Mutations in a minibinder designed against a Thalassotalea hydrolase

The target is hydrolase 2, exosortase A system-associated, from Thalassotalea.

Target sequence: MSIQGHFIASTKGRIFVSQFGNSKRDVAVLCLPSIAEELNLSRAVLAKQCQAFAQHGLDSFILDYFGTGDSEGEFEESSFNSWFGDVVSVGEWLQSLGYQKLIVLGVRVGALLLGVNQQKLHAQLPILGQIFWKPITSGKVFANQLIRIKQANQMMGNSSDKVNWRNEILAGNDTEIAGYVITKNFIEEIEAAVISAAIEWQSPVNWLELATQKITPATRKFAEASDVITVHTLHTPAFWQVPEVFDLPELSALGVTITHKLLGEY

Starting binder sequence: MEVFSKYEVNPEGVKKLLERYEKLKEELEKELKKKNPNPKEIKKIEFKIRKVKFKLEYKLYQLLSSNFFNEKEFEEILKRI

This is the structural model for those sequences.
Amino acid sequence: MSIQGHFIASTKGRIFVSQFGNSKRDVAVLCLPSIAEELNLSRAVLAKQCQAFAQHGLDSFILDYFGTGDSEGEFEESSFNSWFGDVVSVGEWLQSLGYQKLIVLGVRVGALLLGVNQQKLHAQLPILGQIFWKPITSGKVFANQLIRIKQANQMMGNSSDKVNWRNEILAGNDTEIAGYVITKNFIEEIEAAVISAAIEWQSPVNWLELATQKITPATRKFAEASDVITVHTLHTPAFWQVPEVFDLPELSALGVTITHKLLGEY
Amino acid sequence: MEVFSKYEVNPEGVKKLLERYEKLKEELEKELKKKNPNPKEIKKIEFKIRKVKFKLEYKLYQLLSSNFFNEKEFEEILKRI
């Protein structure tokens, strides 16, 4: 099976998009990956989901944000807020190809990006429904994960200096973490990104609570606040943070079932 | 809207990234073997190596589900980096 690649023009430069399937149905799934280490570690599982969509005649697309993956630019030239422009650019490109409706699938930070842009998303693109893979609801969680990587690497390098890397970045001292140059603007934007439980969801949301046996208190709060959220629990490995090879057919099958329900093909 | 080209995702990009990774490792060794190695140059080369390594890992995971590699081949390449 081949995966087709495309470079399309976006707001800051050309971005890479992976295409799975070529059915020419009028609906596609647009996938928003996570970033940093999670981008790499979740990629194969996300690609297997997209292959499952293709096997059921549903085209899907995984975008690489500007400054990430195979897209143009460096990470420090991008910003969390600017990545929504990439989502719109790809969505408009898909419309130009004949896709009339989109299902969006957000992984972790990708789900955060969708969550904080609900009004703009639905105003600019014809969204049929949404799928969130273990969404991050507060950008401070991701920022803390990045900083912990730097601190852990510093300790392994036997430095005795206790640098507060968050304060260094916020002072304007760009800091390299695991191959990514992290800027003040990036930290400020990501930490300000929060999905409120009181937000108005404008299409069905299928919230996948992965890698846990029970719904977390945070997820329960969202589900209780809105009738359009359906929570699905599936006890998977936390594949986005574990450098292993995973085959998760129950996850792929769940994704297909959700898309059939959204399409009214149940 | 501008689309530059369609192409299949394939292992050729992995080969080019591996070659770049190996060249950067050689550059690092050359700098470390100098009579007076420049710490600023060492850090610069090390950063480039980390960038290429993470891009390479991205490509390897991207290709894993396309049947270009089996698990053993994937693990062997990952060990090299």

All structures and effects on binding are computed rather than measured, reflecting how a structure prediction model rated each interface.

K6L+S65Q is predicted to bind far worse than the starting design, which remains the incumbent, or best design so far. Lys6, in the binder's strand, rests against target His6, while Ser65, in its second helix, touches target Ala47 and hydrogen-bonds through its backbone to target Gln51. The mutant has no reliable pose, so the loss cannot be traced to either mutation.

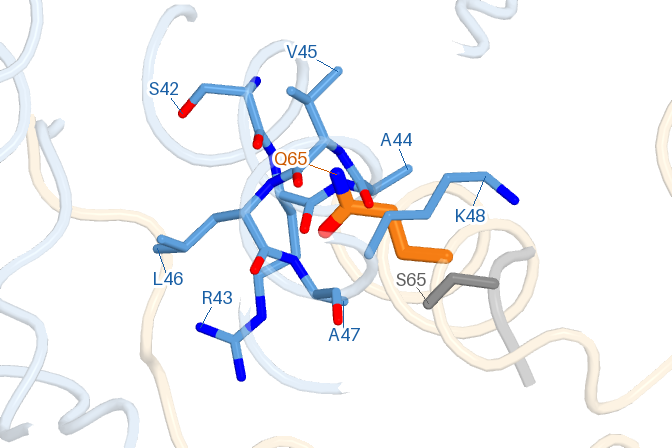
S65Q overlaid on the earlier pose near target Ala44 and Ala47, with the old side chain gray, the new one orange and target residues blue. Only one of the repeated predictions is pictured each time, with dashes for its possible hydrogen bonds; some don't hold up in repeat predictions, and the text doesn't count them.

K51E+Y61F is predicted to impair binding severely and is dropped. Both sites lie in the second helix, where Lys51 forms a salt bridge with target Glu74 and Tyr61 lies against target Asn40 and Leu41. Charge reversal could turn the bridge into a repulsion, and phenylalanine lacks the hydroxyl, but the mutant's placement is too uncertain to confirm either cause.

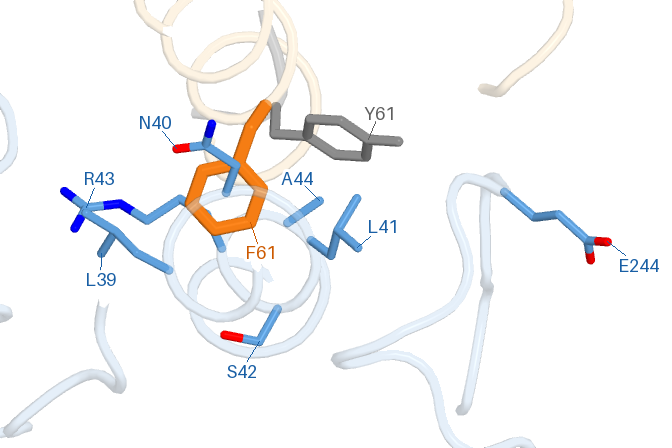
Y61F overlaid on the earlier pose beside target Asn40, Leu41 and Glu244.

K55H is inferior by the score and is not kept. Lys55, on the same helix, hydrogen-bonds to the backbone of target Gly69. The shorter, stiffer histidine may fail to reach this loop, although no dependable pose is available to show it.

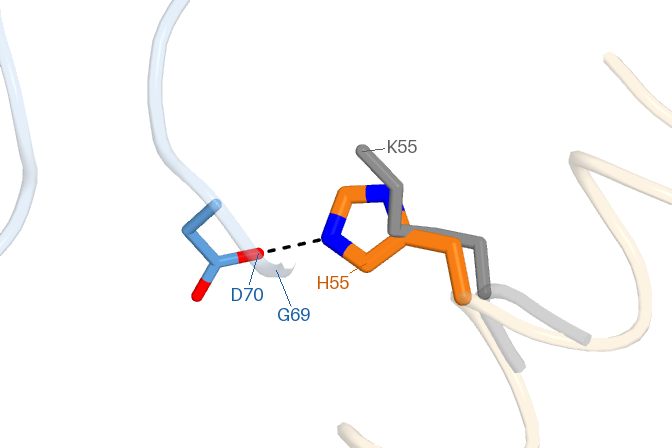
K55H near target Gly69 and Asp70.

F4Y+Y58W is predicted to bind worse, leaving the incumbent in place. Binder Phe4 pairs its backbone with target Phe7 and contacts target Arg14. Binder Tyr58 sits among target Leu39, Arg43, Gly69 and Asp70, hydrogen-bonding to Arg43 and Asp64. Tryptophan is bulkier and has no hydroxyl, so it may fit poorly, but the pose is unresolved and F4Y could also contribute.

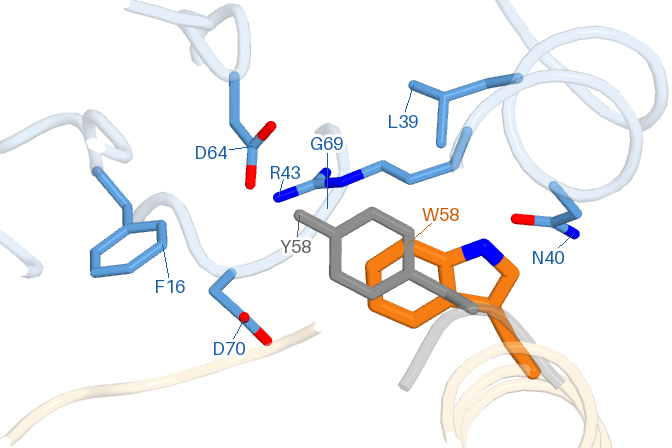
Y58W among target Leu39, Arg43, Asp64 and Asp70.

E57Q is predicted to improve binding greatly and becomes the incumbent. Glu57, in the second helix, only grazes target Asn40, whereas Gln57 lies against it and forms a hydrogen bond. Binder Tyr61 also gains a hydrogen bond to the backbone of target Glu244, and binder Gln62 gains one to target Asp70. The amide probably helps by supplying a donor and removing a negative charge near target Glu37.

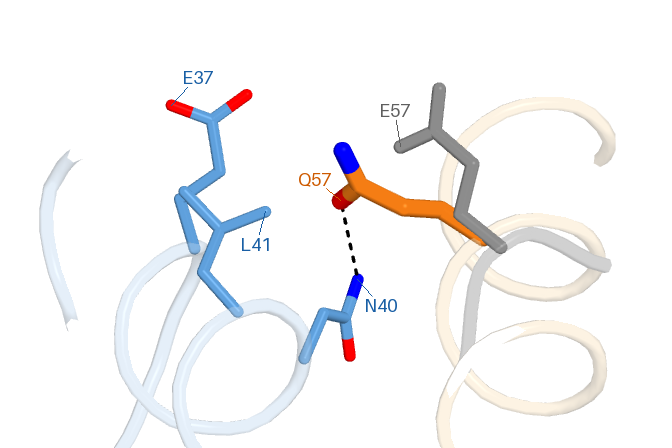
E57Q beside target Glu37, Asn40 and Leu41.

F4A+F54N is superior by the score, and both mutations are carried forward. Binder Phe4, which touches target Ile8 in the incumbent, gives way to an alanine against target Trp93. In the second helix, Phe54 covers target Ala36, Glu37, Asn40 and Tyr180. Asn54 keeps the backbone hydrogen bond to Asn40 and the Tyr180 contact, and adds a hydrogen bond to the backbone of target Ala178. A small polar residue may suit this partly polar site, though the two mutations cannot be credited separately.

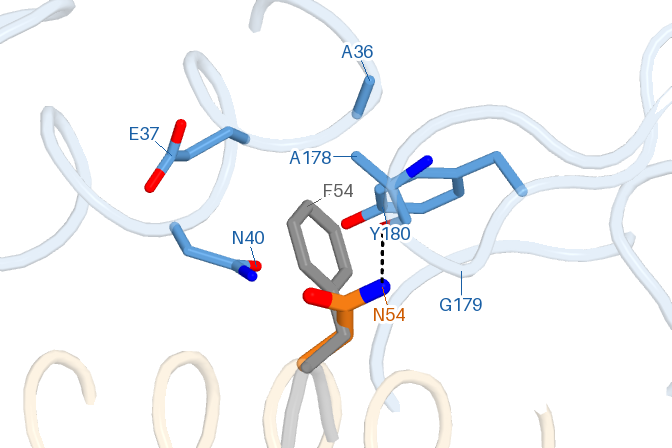
F54N among target Glu37, Asn40, Ala178 and Tyr180.

With S5P+N54E, predicted binding is far worse, and the pair is discarded. Binder Ser5 pairs its backbone with target Phe7 and hydrogen-bonds to target Arg14. Proline has no backbone NH and could disrupt this strand pairing, while the longer glutamate cannot donate to the backbone of target Ala178 as asparagine can. Both explanations are tentative, since the mutant finds no convincing pose.

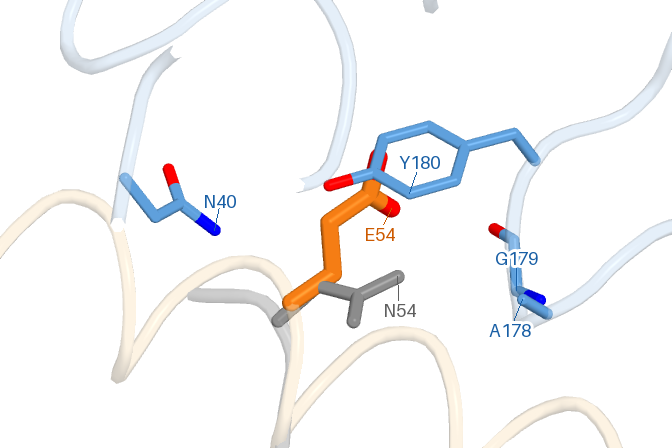
N54E overlaid on the earlier pose near target Asn40, Ala178 and Tyr180.

K6R+S65N leaves predicted binding about the same and is not adopted. Binder Arg6 only brushes target His6, which the lysine rests on. Asn65 gives up the serine's backbone hydrogen bond to target Gln51 and leans on target Lys48. Binder Tyr61 gains contact with target Pro243 as binder Ser66 leaves target Ile3, so small gains and losses may cancel.

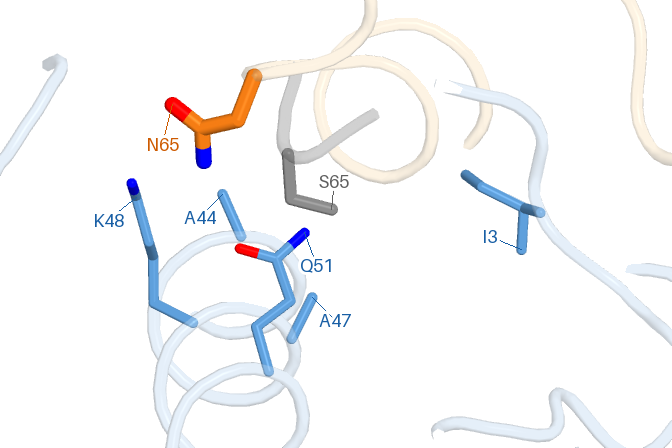
S65N near target Ala47, Lys48 and Gln51.

V3M+K6T is level with the incumbent by the score and is set aside. Val3, in the binder's opening loop, pairs its backbone with target Ala9, whereas Met3 merely skims target Phe7 and Arg14. Binder Thr6 keeps contact with target His6, adds a hydrogen bond to it and touches target Gln4. These gains may offset the lost backbone bond.

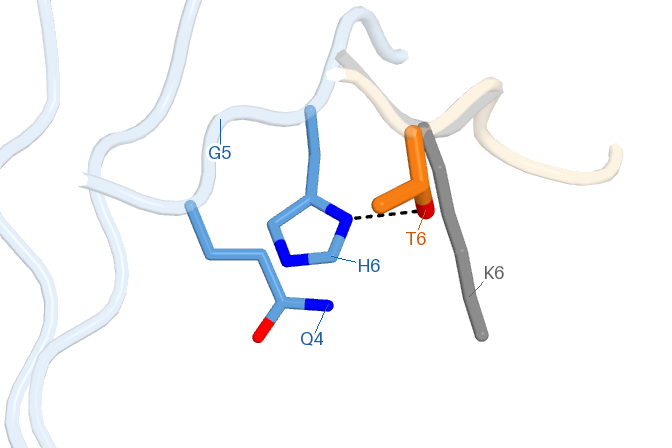
K6T beside target Gln4, Gly5 and His6.

Q62L is predicted to bind much worse and is rejected. Gln62, in the second helix, hydrogen-bonds to target Asp70, which a leucine side chain cannot do, and Leu62 lies against target Ile3 and Arg43 instead. Binder Gln57 also loses its hydrogen bonds to target Glu37 and Asn40 and its contact with Leu41. New contacts from binder Lys55, Tyr58 and Tyr61 do not compensate, suggesting that Gln62 helps anchor a wider polar network.

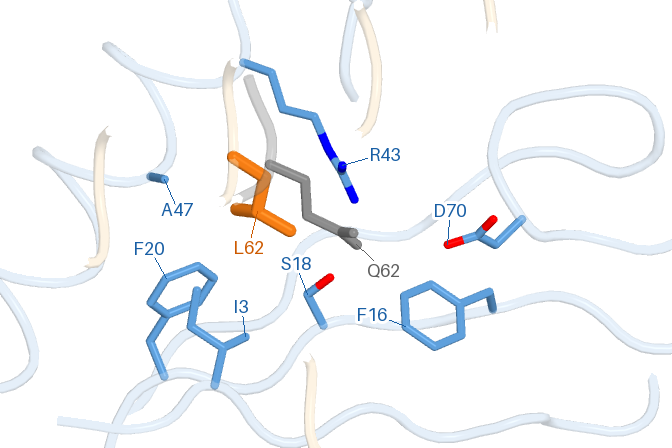
Q62L among target Ile3, Arg43 and Asp70.

E8K+E75A makes no appreciable difference to predicted binding, so the incumbent stands. Glu8, in the loop after the binder's strand, touches target Ser2, and Glu75, in the third helix, scarcely reaches target Val245. Neither replacement holds a stable contact, which suggests that these glutamates contribute little.

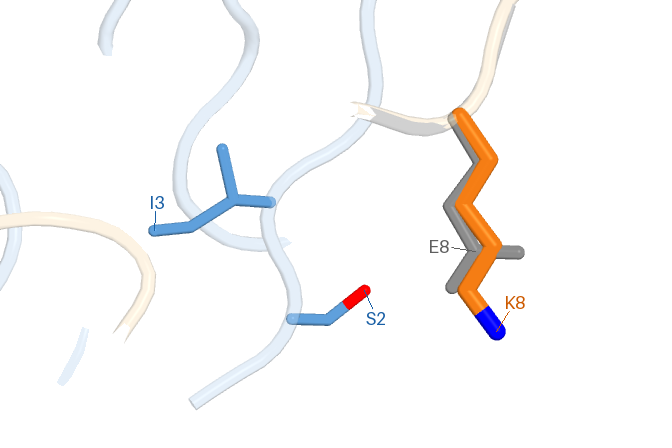
E8K near target Ser2 and Ile3.

L64Y+E75Y is predicted to bind better and takes over as the incumbent. In the second helix, Tyr64 retains the leucine's contact with target Val245 but not with Ala44. Binder Tyr75 goes well beyond the glutamate, lying against target Glu244 and Val245 and hydrogen-bonding to the Val245 backbone. Binder Tyr61 adds contacts with target Arg43 and Glu244, and binder Ser65 with target Ala44. Tyrosine plausibly suits this loop by covering the valine while offering a polar tip, but neither mutation is tested alone.

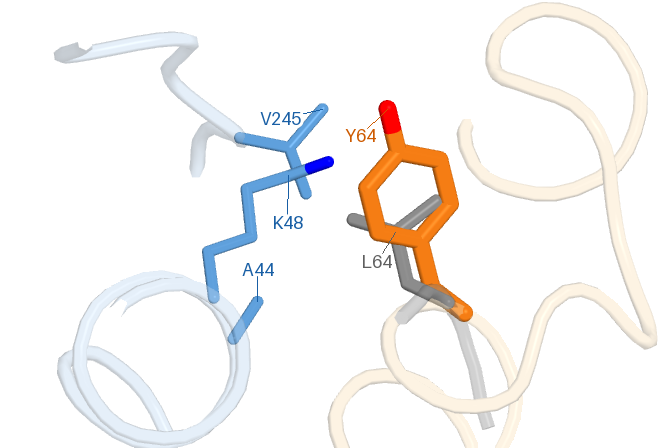
L64Y near target Ala44, Lys48 and Val245.

E8S+Y58A is far inferior by the score and is abandoned. Binder Ser8, like the glutamate in this incumbent, makes little contact. Ala58 hardly reaches the target, forfeiting the tyrosine's packing and its hydrogen bonds to target Arg43, Asp64 and Asp70. The bonds from binder Gln57 to target Glu37 and from binder Gln62 to target Asp70 also disappear, despite a few new contacts nearby. Removal of the tyrosine is the likelier cause, though it is not isolated.

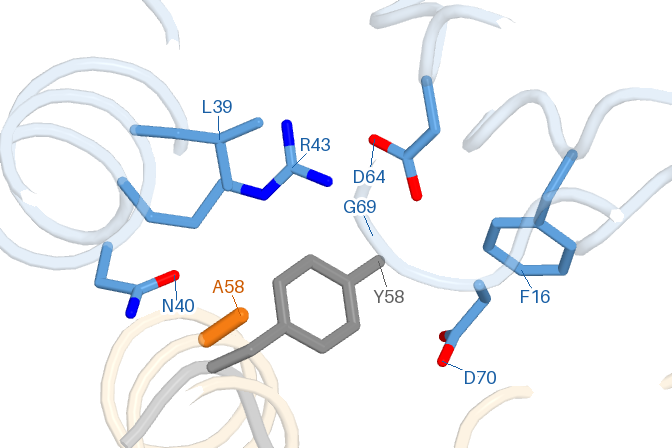
Y58A among target Leu39, Arg43, Asp64 and Asp70.

For S66A, predicted binding is essentially unchanged, and the serine is retained. Either residue, late in the second helix, touches target Ile3, so the hydroxyl appears dispensable. Binder Tyr64 picks up target Ala44 while binder Tyr61 loses target Arg43.

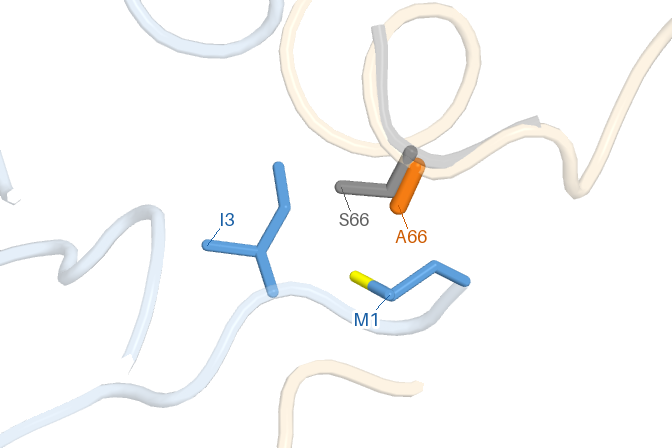
S66A beside target Met1 and Ile3.

F47A+N54D scores about the same as the incumbent and is not taken up. Phe47, in the second helix, covers target Glu176, Gly179 and Val181, but Ala47 reaches only Glu176. Binder Asp54 loses the hydrogen bond to the target Ala178 backbone and gains bonds to target Asn40 and Tyr180. These may balance the lost packing, and they suggest that a short acidic side chain can fit here.

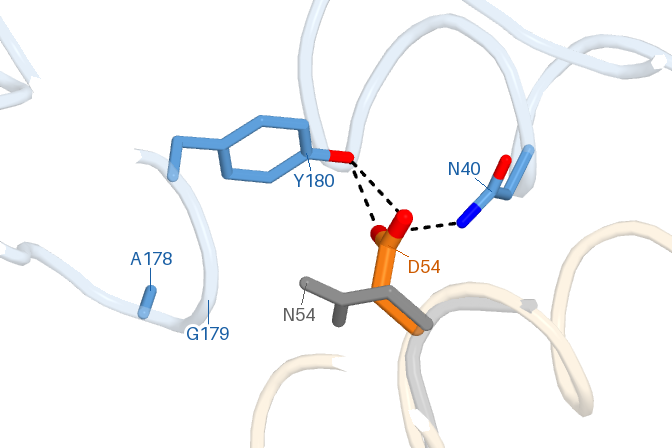
N54D among target Asn40, Ala178 and Tyr180.

The best design overall carries F4A+F54N+E57Q+L64Y+E75Y. It has a confidently modelled interface and is predicted to bind far better than the starting design.

Final binder sequence: MEVASKYEVNPEGVKKLLERYEKLKEELEKELKKKNPNPKEIKKIEFKIRKVKNKLQYKLYQLYSSNFFNEKEFYEILKRI

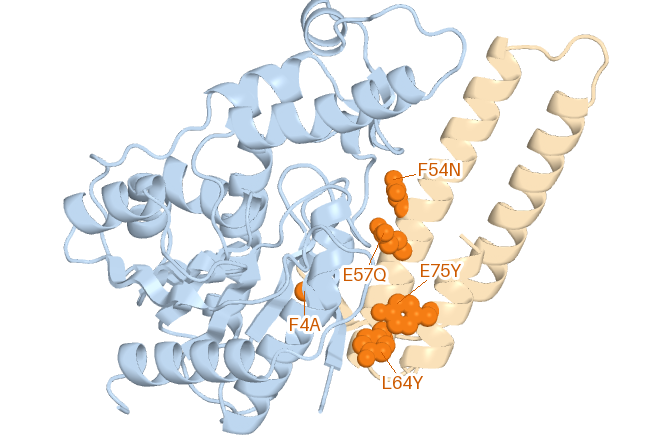
The final complex, with the target pale blue, the binder pale orange and side chains that differ from the start as orange spheres.

For this target, the predictions favor a second helix that presents hydrogen-bonding side chains. The clearest evidence is for neutral glutamine at binder position 57, facing target Glu37 and Asn40, and glutamine at 62, facing target Asp70. Tyrosine is favored at 58, between target Arg43, Asp64 and Asp70, and a short polar residue at 54, beside target Asn40 and Tyr180. Binder tyrosines at 61, 64 and 75 cover the target's Glu244 and Val245 loop. At the edges, binder Ser5 and Tyr7 pair with the target strand containing Gly5 and Phe7, and binder Arg50, Lys51 and Lys59 form salt bridges with target Glu176, Glu74 and Asp70, respectively. Binder positions 8 and 66 appear tolerant.

The predictions disfavor glutamate at binder position 57, leucine at 62 and histidine at 55. Replacing Tyr58, reversing the charge of Lys51 and putting proline in the binder's strand also look risky, as do K6L, S65Q, Y61F and N54E, although each is seen only alongside a second mutation.